# Replacements in an antibody Fv against a Brevundimonas acyl carrier protein

The target is the acyl carrier protein of an unclassified Brevundimonas: MERETIYSEIKEYLVSAFDVPRDLITPEADLVEQLNLDSIDAIDLMVQLKEITGRKIEPDEFRGIRTIDDVLNLAQKKHAQG

The starting Fv, numbered sequentially along each chain, is: VH: EVQLVESGGGLIQPGGSLRLSCVVSGFTSSLKSASWIRQAPGKGLEWVSVITVSGFGLYADSVKGRFTISRDSSQNTLYLQMNSLRAEDTAVYYCARSKGQFDAWGQGTLVTVSS VL: DIQMTQSPSPLSASVGDRVTITCQASQDDDREANWYQQKPGKAPKLLIHDNDKLHAGVPSRFSGSGSGTDFTFTISSLQPEDIATYYCQQYDFGGWTFGGGTKVEIK

Co-folded model of the target and the binder:
Amino acid sequence: MERETIYSEIKEYLVSAFDVPRDLITPEADLVEQLNLDSIDAIDLMVQLKEITGRKIEPDEFRGIRTIDDVLNLAQKKHAQG
Amino acid sequence: EVQLVESGGGLIQPGGSLRLSCVVSGFTSSLKSASWIRQAPGKGLEWVSVITVSGFGLYADSVKGRFTISRDSSQNTLYLQMNSLRAEDTAVYYCARSKGQFDAWGQGTLVTVSS
Amino acid sequence: DIQMTQSPSPLSASVGDRVTITCQASQDDDREANWYQQKPGKAPKLLIHDNDKLHAGVPSRFSGSGSGTDFTFTISSLQPEDIATYYCQQYDFGGWTFGGGTKVEIK
């Protein structure tokens, strides 16, 4: 799955589930400070990443995730795993 | 101004079941993520459960397997199904809006588990 | 799971005093702490979120700070209406935990 496709799916999810304004979603956007997401929202992101990648995301793997780019990097890493 | 109102509390024997409800009003958007928090008489606050935006439920270890959190399709009513109740579940149960912190709380409903 | 140890408990102080409550997390999970006030017979209300951010409508005499495992809540000048129990709280993937509470009383 291409990084651009993962980005599009995450963007649509953030818009639909969290009402995040589409124009605030950039690769550099901070999930907490700029998108106003929190640790409970992070759990939803992990569940959504499982749906996108087909692989469960462990809490330790999500530790330190700050930006949309960080989420995309994790998703690509998980998708590459067998 | 958001308002949350809990109901369904009461007196129940150990091993019994109760279902708590929390009705949300005054929102301009649906209730996305919400929690149940409890407080035993004279004790501190204890988080019980959260339902996430996607509808995924998480639970404190003390209630895992016995309690189920859910939300109706309109997302304005939160439920807590409590089975296999124990004396230590005696508490005031609050529902609270969850957006990383608990910025809106109901007034609570009392559950007493006693024989 | 994270445990939050809160001190002192209880705390007595005079009107006008600077009051400091601390909360120590059992692990450093690079997470932030929230602070709540609960008056007798009432539901808790949020005062401070994400360590040091004041919730809307909360008086500026309330503040928070901290990082890692050590978090601090301060009332710069205690008022009679600040008689309450104060709780710290942390969200984390491994657990959601409140501190044990600090009951603040006026001497």
């Amino acid at each position: 799955m291409e990084r651009e496709t993962i980005y599009s799916e995450i963007k649509e999810y953030l818009v639909s589930a969290f009402d995040v304004p589409r124009d605030l979603i950039t690769p550099e956007a901070d999930l907490v400070e700029q998108l106003n997401l929190d640790s409970i929202d992070a759990i939803d992101l992990m569940v959504q990443l499982k749906e996108i990648t087909g692989r469960k995301i462990e809490p330790d793997e999500f530790r330190g995730i700050r930006t949309i780019d960080d989420v995309l990097n994790l998703a690509q890493k998980k998708h590459a795993q067998g | 101004e958001v308002q949350l109102v809990e109901s369904g509390g009461g007196l129940i024997q150990p091993g019994g079941s109760l279902r708590l409800s929390c009705v949300v009003s005054g929102f301009t958007s649906s209730l996305k993520s919400a929690s149940w928090i409890r407080q035993a008489p004279g004790k501190g606050l204890e988080w019980v459960s959260v339902i996430t935006v996607s509808g995924f439920g998480l639970y404190a270890d003390s209630v895992k397997g016995r309690f189920t959190i859910s939300r109706d399709s309109s997302q304005n009513t939160l439920y807590l199904q409590m089975n296999s109740l124990r004396a230590e579940d005696t508490a005031v149960y609050y529902c609270a809006r969850s957006k990383g912190q608990f910025d809106a709380w109901g007034q609570g409903t009392l559950v007493t588990v006693s024989s | 799971d994270i445990q939050m140890t809160q001190s002192p408990s209880p705390l007595s102080a005079s009107v006008g005093d600077r009051v400091t409550i601390t909360c120590q997390a059992s692990q450093d999970d690079d997470r932030e702490a929230n602070w709540y006030q609960q008056k007798p017979g009432k539901a808790p209300k949020l005062l401070i979120h994400d360590n040091d951010k004041l919730h809307a409508g909360v008086p500026s005499r309330f503040s928070g700070s901290g990082s890692g495992t050590d978090f601090t809540f301060t009332i710069s000048s205690l008022q009679p209406e600040d008689i309450a129990t104060y709780y710290c709280q942390q969200y984390d993937f491994g657990g959601w935990t409140f501190g044990g509470g600090t009951k603040v009383e006026i001497k």

All structures here are computed rather than measured, so every effect on binding should be read as a prediction.

## Round 1: light G95R

Light Gly95, in CDR-L3, has no steady contact with the target and is replaced by arginine. The variant outperforms the starting design in silico and becomes the parent, the best design so far, on which further replacements are made.

Light Arg95 finds no lasting partner either. Elsewhere, heavy Ser54 gains packing against target Asp44, while light Asp29 loses its salt bridge to target Arg63 and some hydrophobic contacts lapse. These mixed shifts do not explain the gain.

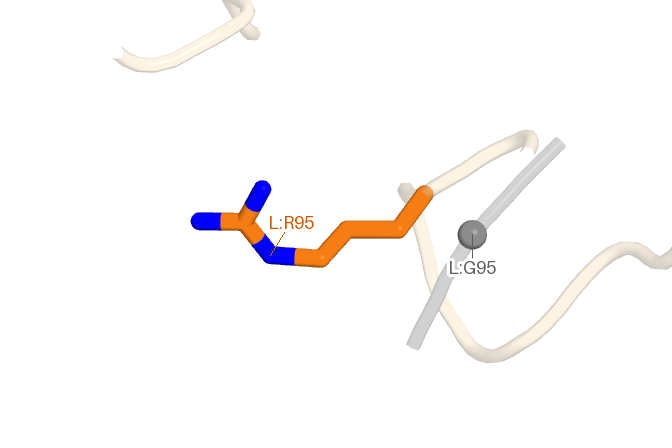
Light G95R, with the old side chain gray and the new one orange; target residues, blue in close-ups, are too distant to be drawn here. Only one of the repeated predictions is pictured each time, with dashes for its possible hydrogen bonds; the text follows the consensus of the predictions, so the two can differ.

## Round 2: heavy T52V

Heavy Thr52, in CDR-H2, lies against target Ile40, Ile43 and Asp44 and hydrogen-bonds to the last. With valine there, the design ranks about level with the parent, which stays.

Valine still meets target Ile43 and Asp44 but lacks the hydroxyl for the bond. Its similar shape and greater hydrophobicity may offset that loss.

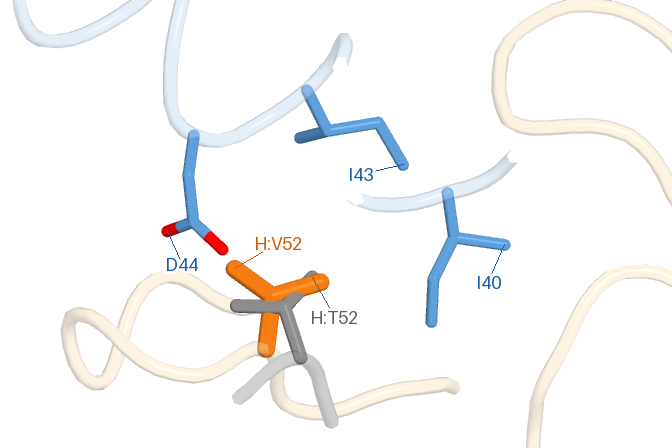
Heavy T52V beside target Ile40, Ile43 and Asp44.

## Round 3: heavy K32D

Aspartate reverses the charge of heavy Lys32, a CDR-H1 residue with no persistent target contact in this parent. The variant comes out behind in the prediction and is dropped.

Heavy Asp32 has no steady partner either. A plausible cause is longer-range repulsion, since target Asp38 and Asp41 make the neighbourhood acidic.

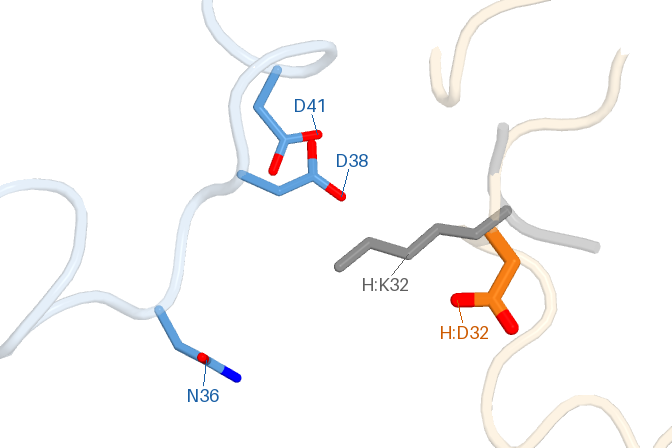
Heavy K32D with target Asn36, Asp38 and Asp41.

## Round 4: heavy S30R and L31P

Heavy Ser30 and Leu31, CDR-H1 neighbours that do not steadily engage the target, become arginine and proline. The pair ranks better, and both replacements pass into the parent.

Heavy Arg30 hydrogen-bonds to the backbone of target Leu35 and Asn36, and heavy Pro31 rests against target Asp19. Arginine's long reach suits the exposed carbonyls of a loop, and proline may steady CDR-H1, but their contributions cannot be separated.

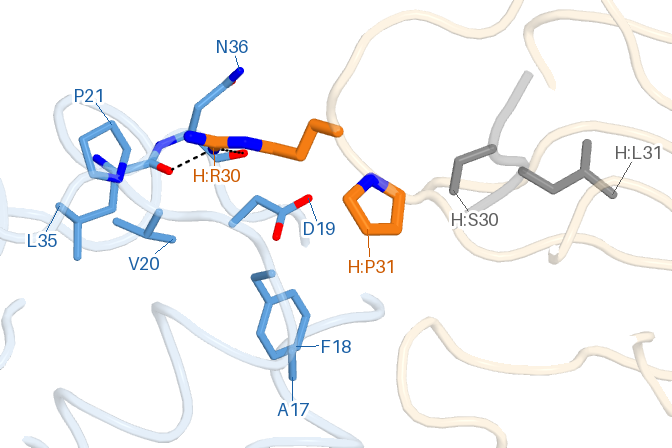
Heavy S30R and L31P, with the old binder laid onto the new pose, near target Asp19, Leu35 and Asn36.

## Round 5: heavy F56P and S98A

Proline replaces heavy Phe56, which contacts target Val47 from CDR-H2, and alanine replaces heavy Ser98, which grazes target Asp38 and Ile40 from CDR-H3. The design underperforms severely in silico and is discarded.

Heavy Pro56 only brushes target Asp44, while heavy Ala98 keeps the faint contacts of serine. Proline may distort the loop that holds target Asp44, or the serine hydroxyl may support CDR-H3; either replacement could be responsible.

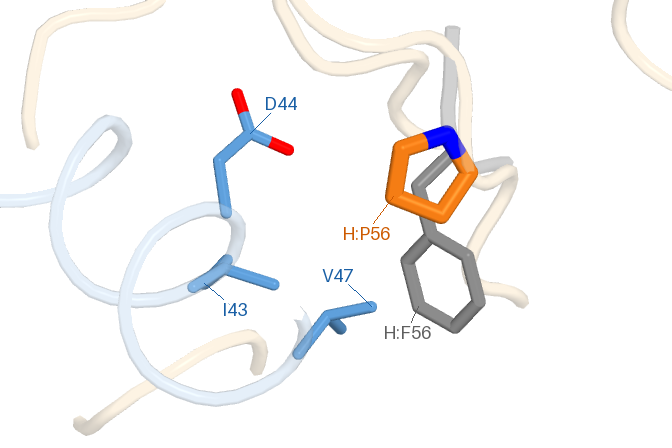
Heavy F56P with target Ile43, Asp44 and Val47.

## Round 6: heavy V53T and light R31Y

Heavy Val53, in CDR-H2, sits against target Phe18 and bonds through its backbone to target Asp44. It becomes threonine, while light Arg31, a CDR-L1 residue near the like charge of target Arg63, becomes tyrosine. The combination ranks worse and is not kept.

Light Tyr31 packs against and hydrogen-bonds to target Arg63, which looks favorable. Heavy Thr53, however, keeps only the Phe18 contact, and heavy Lys32 loses the salt bridge it makes to target Asp38 in this parent. These losses may outweigh the relieved repulsion, though neither replacement is tested alone.

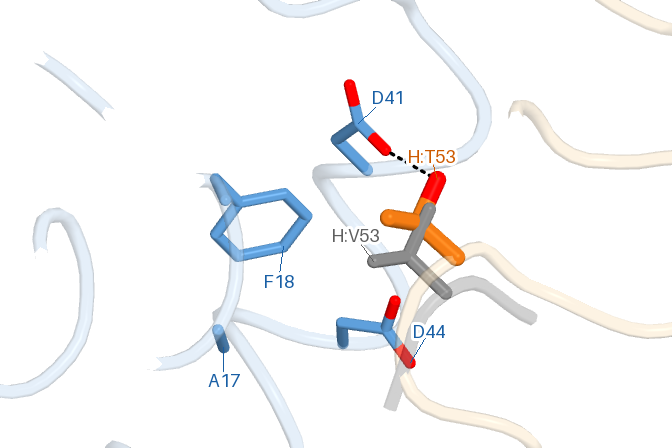
Heavy V53T among target Ala17, Phe18, Asp41 and Asp44.

## Round 7: heavy K32L and light W96L

Leucine replaces both heavy Lys32, the salt-bridge partner of target Asp38, and light Trp96, which contacts target Ile40 from CDR-L3. The variant comes out far behind in the prediction, and the parent stands.

Light Leu96 still meets target Ile40, but heavy Leu32 has no stable contact and the binder shifts on the target. The lost charge pair and the lost aromatic surface may both contribute.

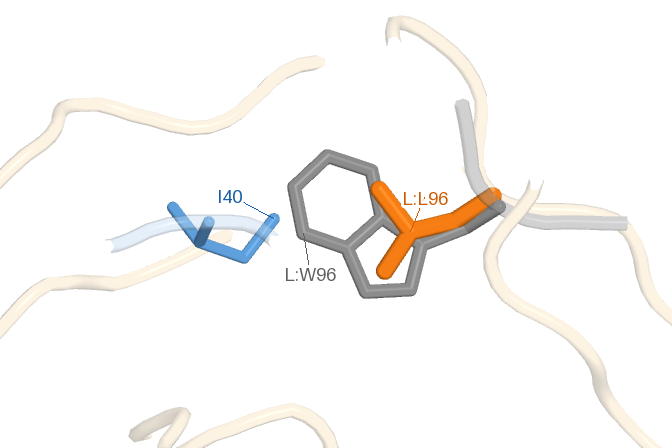
Light W96L beside target Ile40, with the old binder laid onto the new pose.

## Round 8: heavy G100F

Heavy Gly100, in CDR-H3, hydrogen-bonds through its backbone to target Ser39. Phenylalanine in its place ranks far worse and is rejected.

The binder can no longer be placed on the target with confidence, so no new contacts can be described. Probably the ring has no room, or the loop needs a conformation that favors glycine.

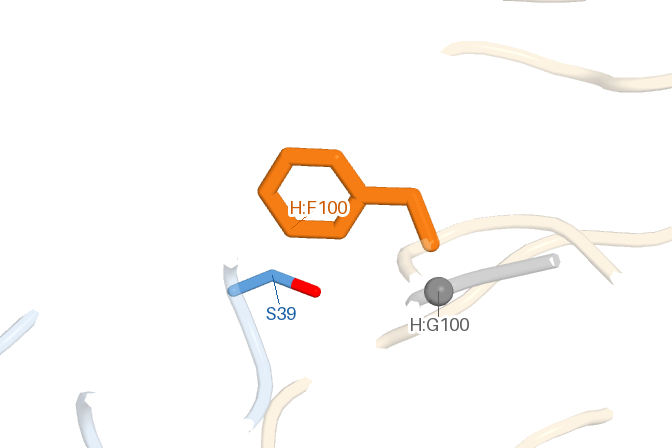
Heavy G100F with target Ser39.

## Round 9: heavy F56T

Heavy Phe56, lying against target Val47, is now replaced alone by threonine. The prediction is essentially unchanged, and the parent is retained.

Heavy Thr56 only skims target Asp44 and Val47, so the ring seems dispensable. This suggests that the setback in round 5 arises from proline itself, from heavy S98A, or from both.

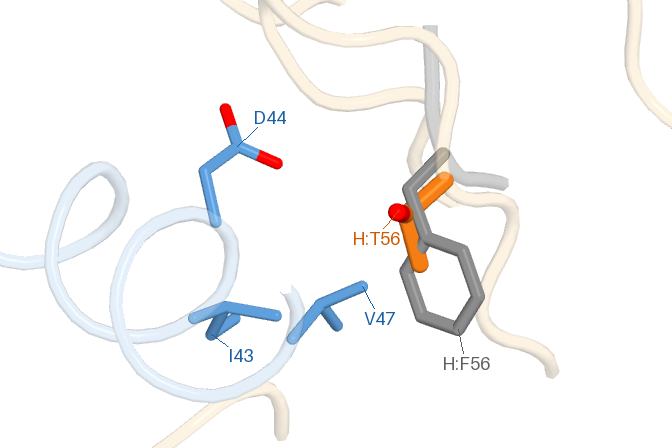
Heavy F56T near target Ile43, Asp44 and Val47.

## Round 10: light W96F

Light Trp96, in contact with target Ile40, gives way to phenylalanine. This variant comes out ahead in the prediction and becomes the parent.

Light Phe96 preserves that contact. Meanwhile heavy Arg30 gains packing against target Asp19, and heavy Lys32 gains a hydrogen bond to the backbone of target Asn36. The smaller ring may cover the isoleucine while letting CDR-H1 settle closer.

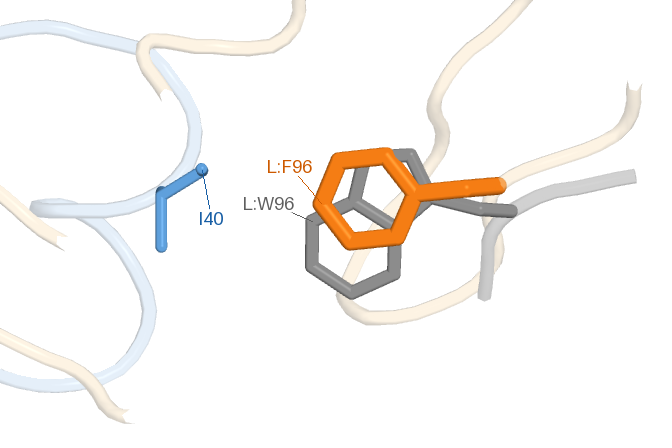
Light W96F beside target Ile40.

## Round 11: heavy K99R and G100S

In CDR-H3, heavy Lys99 lies against target Asp38, and heavy Gly100 now only grazes target Ser39 and Ile40. With arginine and serine in their respective places, the design underperforms the parent in silico and is set aside.

Heavy Arg99 adds a hydrogen bond to the backbone of target Asn36, and heavy Ser100 makes only faint contacts. Heavy Lys32 loses both its own bond to that backbone and its salt bridge, suggesting that the altered CDR-H3 disturbs CDR-H1.

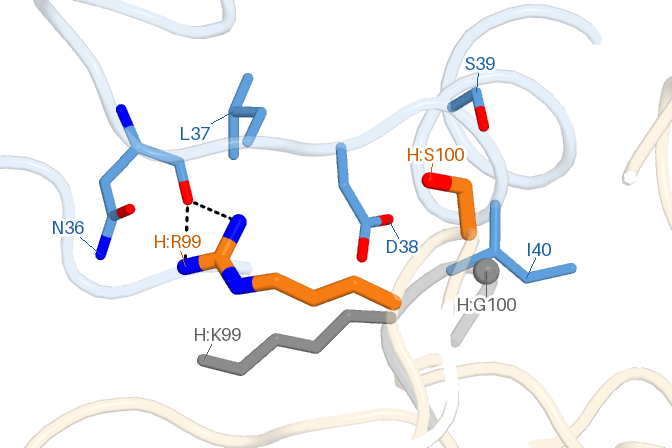
Heavy K99R and G100S along target residues Asn36 to Ile40.

## Round 12: heavy G100S

Serine alone replaces heavy Gly100, which lightly touches target Ser39 and Ile40. The variant ranks worse, so glycine stays.

Heavy Ser100 scarcely reaches target Ser39, and heavy Lys32 again loses its links to target Asn36 and Asp38. Serine is thus sufficient for that disruption. Together with round 8, this suggests that even a small side chain is poorly accommodated.

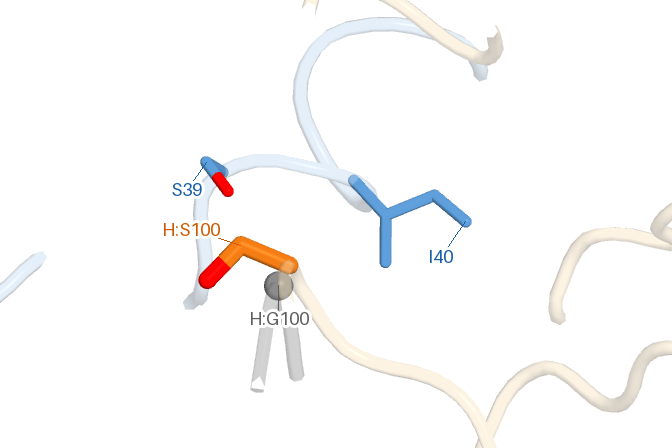
Heavy G100S with target Ser39 and Ile40.

## Round 13: heavy S29N and K99R

Asparagine replaces heavy Ser29, a CDR-H1 residue without a steady target partner, and arginine replaces heavy Lys99, which contacts target Asp38. The pair comes out behind in the prediction and is not carried forward.

Heavy Asn29 remains unengaged, while heavy Arg99 keeps its contact and adds a backbone hydrogen bond to target Ser39. Heavy Arg30 loses its packing against target Asp19, but the contacts identify neither a clear cause nor the replacement responsible.

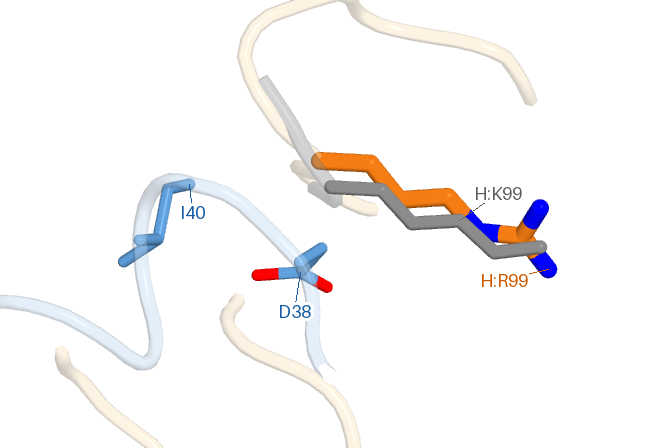
Heavy K99R near target Asp38 and Ile40.

## Round 14: heavy S54T

Heavy Ser54, in CDR-H2, hydrogen-bonds to target Tyr13 and, through both side chain and backbone, to target Asp44. Threonine performs on a par with it in silico and is not adopted.

Heavy Thr54 retains both bonds to target Asp44 and trades the Tyr13 bond for packing. The conserved hydroxyl probably accounts for the tolerance.

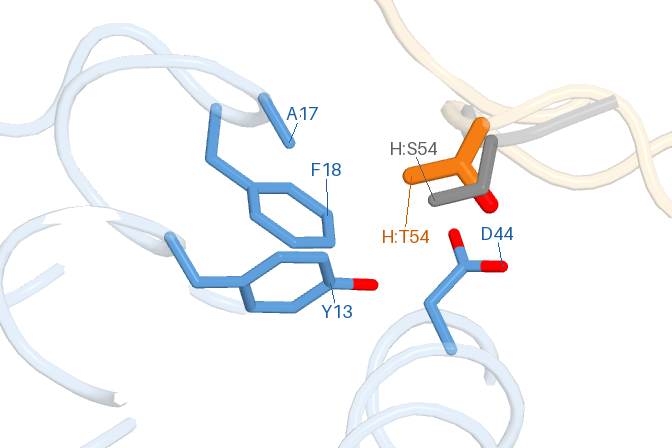
Heavy S54T among target Tyr13, Ala17, Phe18 and Asp44.

## Round 15: light D29N

Light Asp29, in CDR-L1, has only marginal contact with target Arg63 and becomes asparagine. The ranking hardly moves, leaving the parent in place.

Light Asn29 is just as peripheral. With no salt bridge here in the parent, removing the charge apparently costs little.

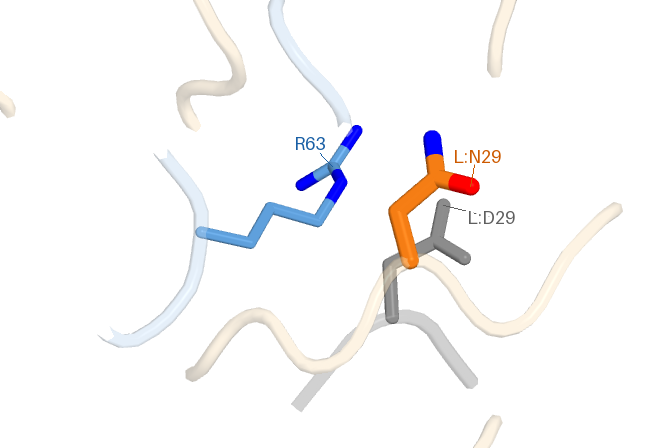
Light D29N with target Arg63.

## Round 16: heavy F56T

Threonine again replaces heavy Phe56, which in the current parent rests against target Ile43. The two designs come out about even in the prediction, and phenylalanine stays.

Heavy Thr56 merely brushes target Asp44 and Val47, while heavy Leu58 takes up contact with target Ile43, perhaps compensating for the ring.

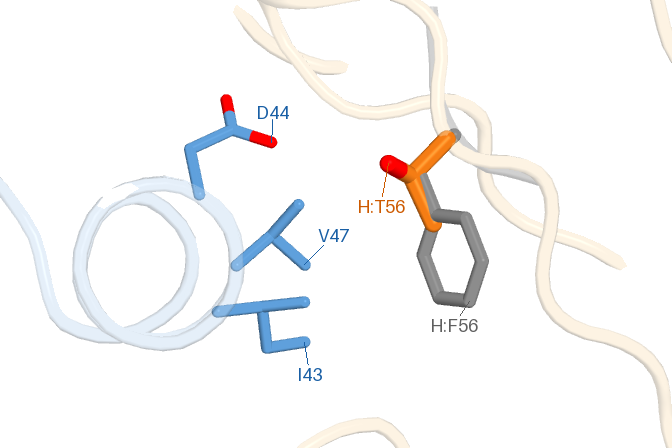
Heavy F56T beside target Ile43, Asp44 and Val47.

## Round 17: heavy L58F

Heavy Leu58, in CDR-H2, just reaches target Ile43 and is enlarged to phenylalanine. The variant ranks about the same as the parent and is not taken up.

Heavy Phe58 does pack against target Ile43. Heavy Thr52 and Phe56 already cover that residue in the parent, so further contact may be redundant.

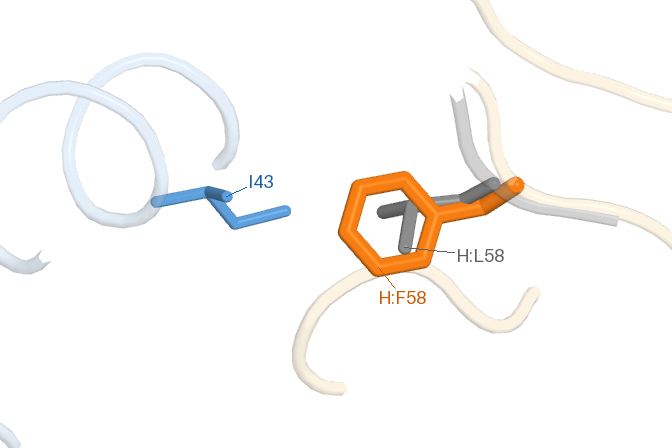
Heavy L58F beside target Ile43.

## The design with heavy S30R and L31P and light G95R and W96F

The best design overall is the parent established in round 10: VH: EVQLVESGGGLIQPGGSLRLSCVVSGFTSRPKSASWIRQAPGKGLEWVSVITVSGFGLYADSVKGRFTISRDSSQNTLYLQMNSLRAEDTAVYYCARSKGQFDAWGQGTLVTVSS VL: DIQMTQSPSPLSASVGDRVTITCQASQDDDREANWYQQKPGKAPKLLIHDNDKLHAGVPSRFSGSGSGTDFTFTISSLQPEDIATYYCQQYDFGRFTFGGGTKVEIK

It ranks far better than the starting design, and its interface is predicted with moderate confidence.

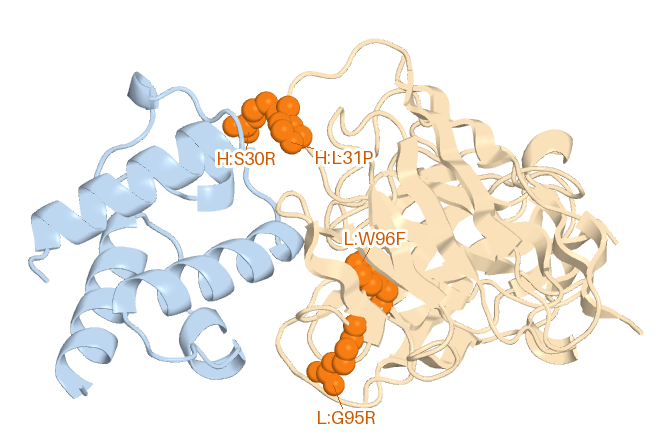
The whole final complex, with the target pale blue, the binder pale orange and the side chains that differ from the start as orange spheres.

## What the predictions favor against this target

At the target's acidic loops, the predictions favor long, positive side chains. Heavy Arg30 and Lys32 bond to the backbone around target Asn36, heavy Lys32 and Lys99 engage target Asp38, and heavy Pro31 lies against target Asp19. Designs that break the salt bridge from heavy Lys32 consistently rank worse.

On the helical surface, target Asp44 takes hydrogen bonds from heavy Thr52, Ser54 and the backbone of Val53, whose nonpolar side chain meets target Phe18. Small residues suit this stretch, with valine tolerated at heavy 52 and threonine at heavy 54. Aromatic residues cover the hydrophobic patches: light Tyr91 and Phe96 on target Ile40, and light Phe93 on target Met46 and Pro59. At light 96, phenylalanine is preferred to tryptophan. Light Asp92 pairs with target Arg63, whereas light Arg95 helps without any steady contact.

The single replacements tried at heavy 56, heavy 58 and light 29 make little difference. The predictions argue against an acidic residue at heavy 32 and against replacing heavy Gly100. Proline at heavy 56, threonine at heavy 53 and arginine at heavy 99 also warrant caution, although each appears only alongside another replacement.